Researcher: Which surface of the quinol monooxygenase YgiN, from Pseudomonadota, does this 88-residue minibinder cover?

Target: MTIIVAGKLLLKAGMREEFIEKSIPAILLARQNKACVDFSVSPDSVDANRVNIFEQWTTEEALTKFRDSGPESDTLSMVEVVDIKEFTL

Starting binder: SAFLFRLFPGMSAEAATIIIQFMIDLAKNPGKKFDRLIQRNVREFKRKGYKLTPKQRERALRVFRREFPGVDPKQFERFLDLLLKESQ

Predicted complex (target, then binder):
Amino acid sequence: MTIIVAGKLLLKAGMREEFIEKSIPAILLARQNKACVDFSVSPDSVDANRVNIFEQWTTEEALTKFRDSGPESDTLSMVEVVDIKEFTL
Amino acid sequence: SAFLFRLFPGMSAEAATIIIQFMIDLAKNPGKKFDRLIQRNVREFKRKGYKLTPKQRERALRVFRREFPGVDPKQFERFLDLLLKESQ
């Protein structure tokens, strides 16, 4: 099973660097998970207020468990638009 | 991404996005009435078969108050209550 979580976040002006910095602990934790094939939060090359999200997981259980763990988000107030989709291949 | 969706353990990115985007929209325009958007989102949630649990509701409200402390939560509470009702 392959689960892709991909899309974009549009952020408040000037918040992208801090958003990415605050994301790093979760990215590192995901990449240590055996069921996580890849996990990235990347600045968009064109829109300075956009990050691109890509995650690939081998099981829905692992993805759900990862989402259940760790501290609650403190970056929600930086976000203006959430446009993320989930695909099961 | 995954840390935004930690608000709603066991919920798909798409279901969580509906709720998270409403939080953001409400916080951006706190005096605006969102009755139409609430009904649209409830219909989409139901149409897609998404479910909200009481635990998820409780967590969503806690996060909303923390992230947007000056914003009246009543419309968000009503939205969550409707989602919970449709999940029964």
């Amino acid at each position: 099973m392959t689960i892709i979580v991909a899309g974009k976040l549009l952020l408040k002006a000037g918040m992208r660097e801090e958003f990415i910095e605050k994301s790093i602990p979760a990215i590192l934790l995901a990449r240590q998970n055996k069921a996580c094939v890849d996990f990235s939060v990347s600045p968009d090359s064109v829109d300075a207020n956009r990050v691109n999200i890509f995650e690939q997981w081998t099981t829905e259980e692992a993805l759900t468990k990862f989402r259940d763990s760790g501290p609650e988000s403190d970056t929600l107030s930086m976000v203006e638009v959430v446009d993320i989709k989930e695909f099961t291949l | 991404s995954a840390f935004l969706f930690r608000l709603f353990p066991g919920m798909s990115a798409e279901a969580a996005t509906i709720i998270i985007q409403f939080m953001i929209d409400l916080a951006k325009n706190p005096g605006k009435k969102f009755d139409r958007l609430i009904q649209r989102n409830v219909r989409e949630f139901k149409r897609k078969g998404y479910k909200l649990t009481p635990k998820q509701r409780e967590r969503a409200l806690r996060v909303f108050r923390r992230e947007f402390p000056g914003v009246d939560p009543k419309q968000f509470e009503r939205f969550l209550d409707l989602l919970l009702k449709e999940s029964q």

Modeller: It covers hydrophobic target side chains, including Phe39, Leu76, Val82 and Ile84, and a polar stretch from Arg67 to Asp74. The structures are computed, so every binding effect is a prediction, not a measurement. Each step mutates the parent, the best binder so far.

Researcher: Classify R6N/R62F/R66Q as affinity-enhancing, affinity-reducing or neutral.

Modeller: Affinity-reducing, as predicted. The binder's Arg62 and Arg66, in helix 4, both lose salt bridges to target Glu72, while Asn6 keeps some of Arg6's contacts. Neutral replacements probably suit this acidic patch less well.

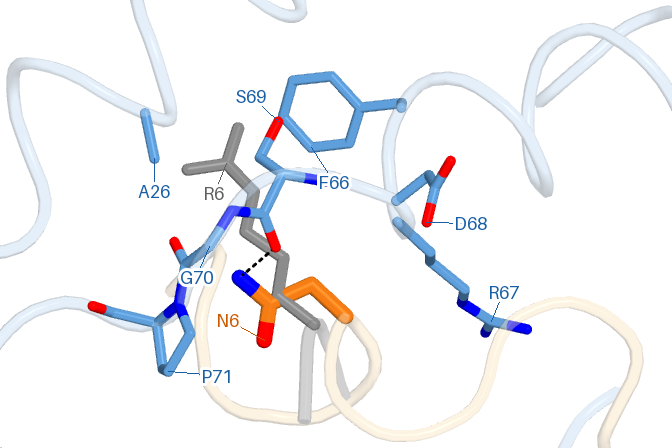
R6N near target Phe66, Arg67 and Gly70, with the old side chain gray, the new one orange and the target blue. In every panel, a dashed line is a polar contact in that particular model; the discussion ignores those that don't recur across predictions.

Researcher: With A13R/Q21V, is binding tightened or loosened?

Modeller: Loosened, the models suggest. In binder helix 2, Arg13 gains a salt bridge to target Glu86 but approaches the like-charged target Arg67. Valine cannot make Gln21's hydrogen bonds to the backbone of target Glu80 and Val82. Either could hurt.

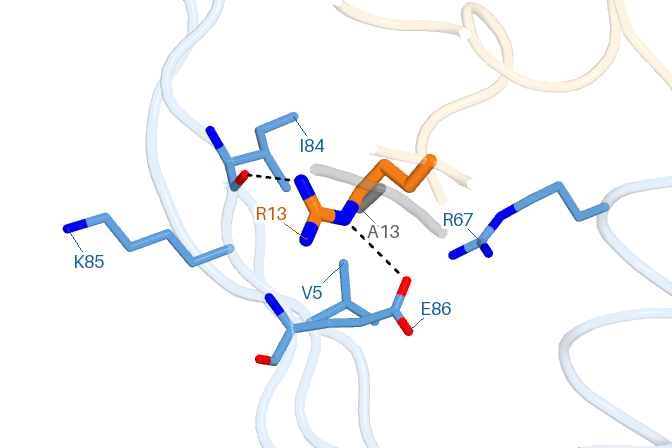
A13R beside target Arg67, Lys85 and Glu86.

Researcher: I only have budget for variants that improve binding. Does F3L/S12P/E67N qualify?

Modeller: It does; predicted binding goes up, making this the parent. Binder Asn67 hydrogen-bonds to the backbone of target Ser73, Thr75 and Leu76, and removes a negative charge beside target Asp74. That plausibly helps, though it isn't tested alone. Binder Leu3 touches less than phenylalanine does, and Pro12 only grazes the target.

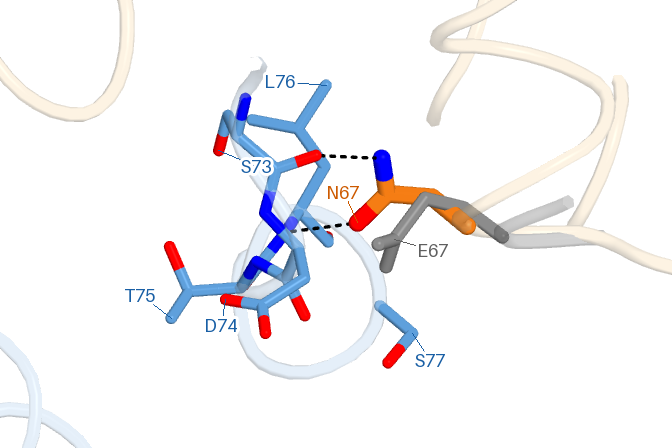
E67N against target Ser73 to Ser77.

Researcher: How would you classify A2S/F5L/N67F?

Modeller: As reducing predicted affinity. Binder Phe67 still touches target Asp74 and Leu76, but its ring cannot make asparagine's hydrogen bonds, a likely cost. Binder Ser2 adds bonds to target Glu55 and Arg67, while Leu5 loses target Ile84.

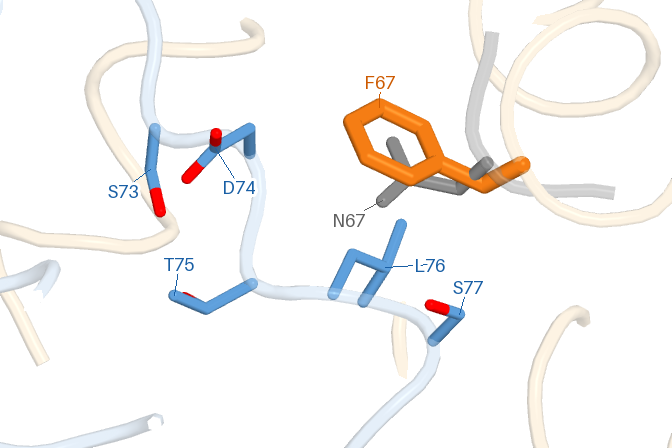
N67F beside target Asp74 and Leu76.

Researcher: Does F5L/I20L tighten or loosen binding?

Modeller: Seemingly neither, in the models, so the parent stays. Binder Leu5 keeps target Arg67 while losing Ile84, and Leu20 meets target Leu76 as isoleucine does. Both swaps preserve hydrophobic character.

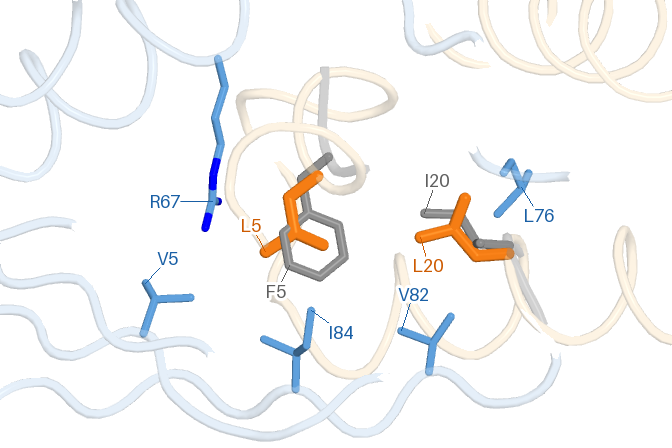
F5L and I20L among target Arg67, Leu76, Val82 and Ile84.

Researcher: Does R66A/N67H/F68H earn a place in my budget?

Modeller: No; predicted binding falls sharply. Binder Ala66 has no salt bridge to target Asp74, His67 lacks asparagine's backbone bonds, and the more polar His68 leaves target Leu76 and Ser77. Charge pairing, hydrogen bonding and packing all suffer together.

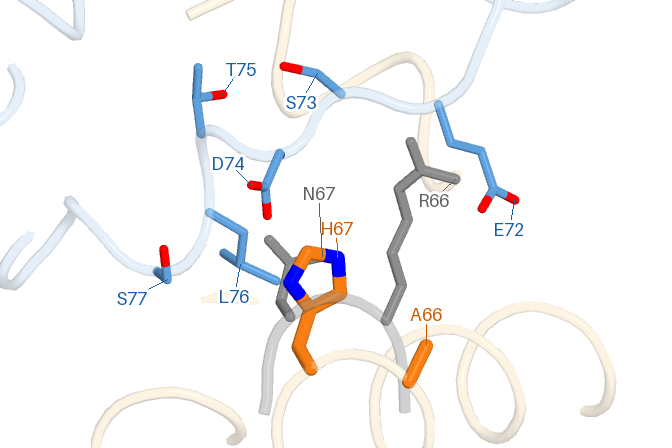
N67H and R66A facing target Glu72 to Ser77.

Researcher: Which class does F5L/F76L/E86V fall into?

Modeller: Neutral, by prediction. Binder Leu5 again keeps only target Arg67. The binder's positions 76 and 86, in helix 5, lie off the interface before and after.

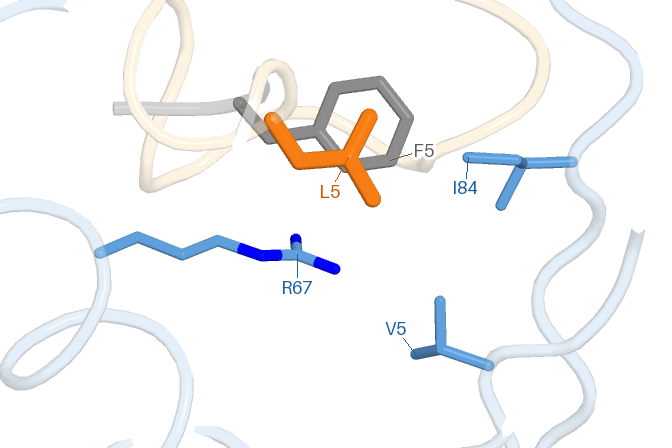
F5L near target Arg67 and Ile84.

Researcher: Is binding tighter or looser with L4M/R6H/R59F?

Modeller: Looser, by the look of the models. Binder Leu4 nestles against target Leu9, Leu76 and Val82, whereas flexible methionine finds no lasting partner. Binder His6 disengages too, and Phe59 trades a salt bridge with target Asp68 for contact with Glu72. The blame can't be apportioned.

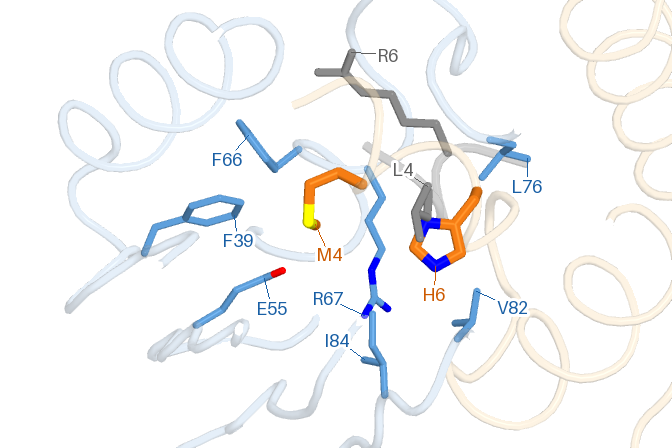
R6H and L4M near target Phe66, Arg67 and Leu76, with the old binder laid onto the new pose.

Researcher: Does R59G/F68M qualify as an improvement?

Modeller: It doesn't; computed binding drops steeply. Binder Gly59 cannot pair with target Asp68 and may destabilize helix 4. Binder Met68 loses target Leu76 and Ser77, as histidine does, suggesting that hydrophobicity alone cannot replace the phenyl ring.

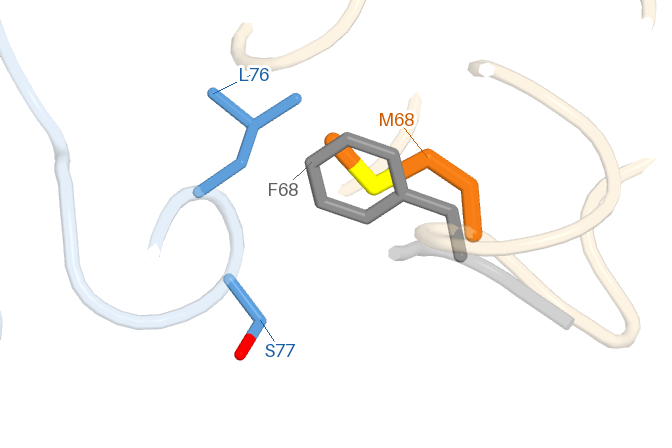
F68M near target Leu76 and Ser77.

Researcher: Classify A13K/I20V for me.

Modeller: Strongly affinity-reducing, in the prediction. Binder Lys13 loses alanine's backbone bond to target Glu86 and, like arginine, brings positive charge near target Arg67, so repulsion is plausible. Binder Val20 still reaches target Leu76, though its smaller size could also matter.

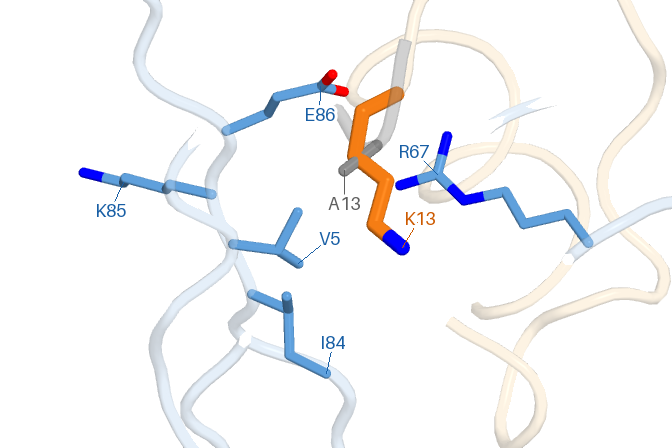
A13K beside target Arg67 and Glu86.

Researcher: Does R6F/Q21F tighten or loosen it?

Modeller: It loosens modelled binding greatly. Both rings touch the target, but binder position 6 loses its hydrogen bond to the backbone of target Ser69, and position 21 those to Glu80 and Val82. Exposed backbone probably wants polar partners.

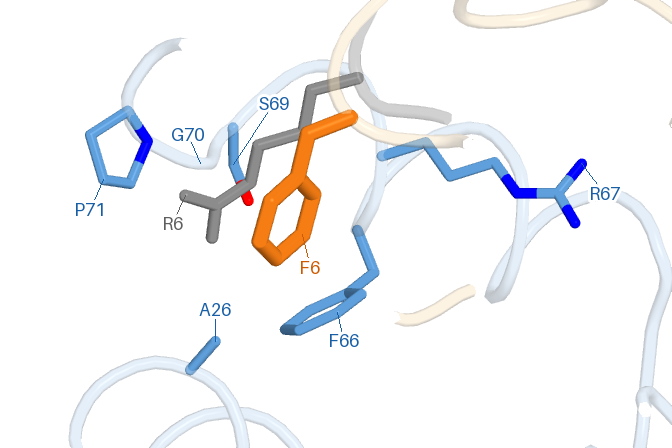
R6F near target Arg67, Ser69 and Gly70.

Researcher: Is F5L/A15G/D25N worth my budget?

Modeller: No; predicted binding is flat. Binder Leu5 again gives up target Ile84, and positions 15 and 25 in helix 2 have no lasting target partner in either form.

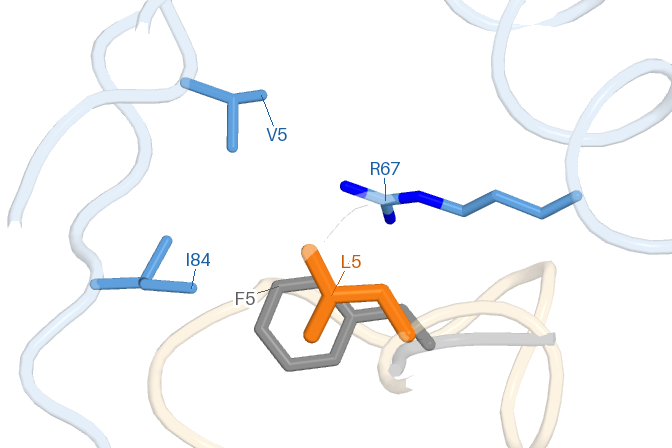
F5L with target Val5, Arg67 and Ile84.

Researcher: What is the class for F5W/R59N/R62L?

Modeller: Affinity-reducing, as computed. The larger binder Trp5 adds contact with target Val82, but replacing binder Arg59 and Arg62 removes salt bridges to target Asp68 and Glu72. The lost charge pairs may outweigh the extra packing.

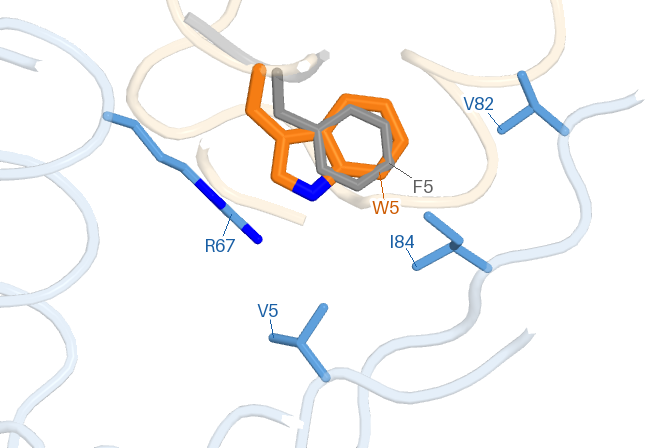
F5W against target Arg67, Val82 and Ile84.

Researcher: With L3F/P9A/I20L, tightened or loosened?

Modeller: Neither, the models suggest. The restored binder Phe3 leaves target Ser23 and only brushes Ser73. Binder Ala9 loses target Thr64, while Leu20 adds target Val82. These changes may offset each other.

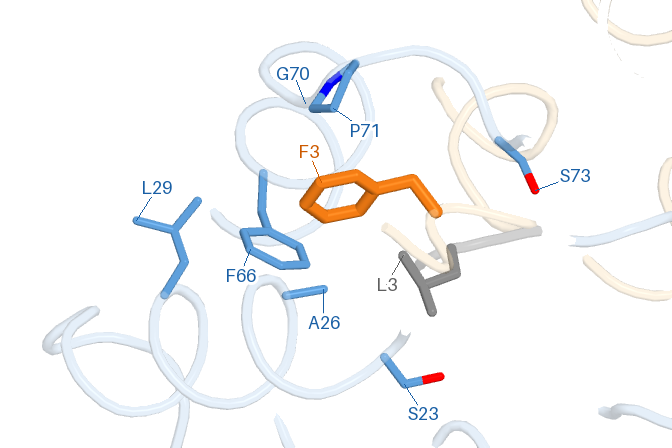
L3F near target Ser23, Ala26 and Ser73.

Researcher: Does F5L/L7P/F76L make the cut?

Modeller: It does; predicted binding rises, and this becomes the parent. The contacts don't explain it: binder Leu5 loses target Ile84, and binder Pro7 and Leu76 stay off the interface. Since F5L/F76L is neutral alongside E86V, proline may help by stiffening the loop after helix 1, but that is an inference.

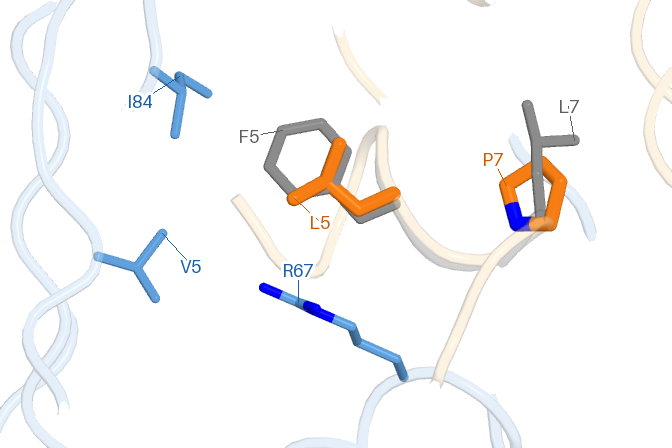
F5L and L7P, with target Val5, Arg67 and Ile84.

Researcher: And how does I20L/V63A classify?

Modeller: Affinity-enhancing, by prediction, so it is carried forward. Binder Leu20 keeps target Leu76, Ala63 gives up valine's faint contact with it, and binder Asn67 gains a bond to the backbone of target Ser77. Earlier variants containing I20L are neutral, so the smaller residue 63 may let helix 4 settle, though neither mutation is isolated.

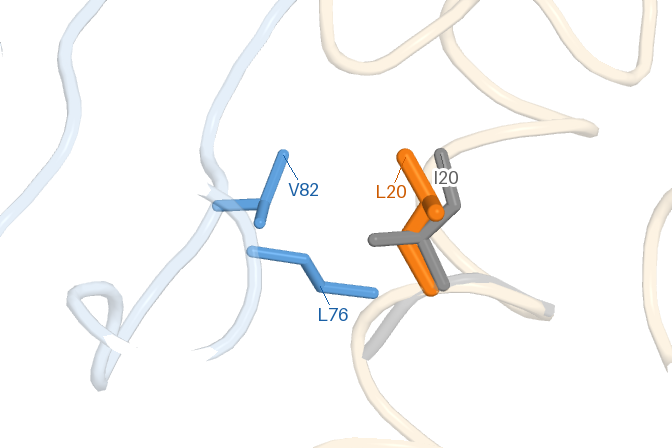
I20L beside target Leu76 and Val82.

Researcher: Which design is best overall?

Modeller: That one, predicted to bind far better than the start. It carries F3L/F5L/L7P/S12P/I20L/V63A/E67N/F76L.

Final binder: SALLLRPFPGMPAEAATIILQFMIDLAKNPGKKFDRLIQRNVREFKRKGYKLTPKQRERALRAFRRNFPGVDPKQLERFLDLLLKESQ

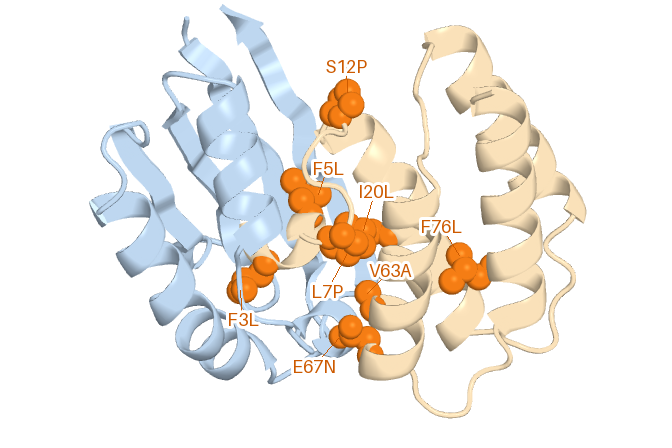
The final complex, target pale blue and binder pale orange, with side chains that differ from the start as orange spheres.

Researcher: So what does this target want from a binder?

Modeller: The predictions favor hydrophobic side chains around target Leu76, supplied by binder Leu4, Leu20, Ile24 and Phe68, with a small Ala2 against target Phe39 and Phe66. They favor hydrogen bonds to exposed target backbone from binder Arg6, Gln21 and Asn67, and arginines at binder 59, 62 and 66 facing the acidic patch of target Asp68, Glu72 and Asp74. Leucine serves at binder positions 3 and 5.

Because the mutations come in groups, each preference is inferred. The predictions argue against positive charge at binder 13 near target Arg67, against replacing binder Phe68, and against trading those arginines or backbone hydrogen bonds for hydrophobic bulk.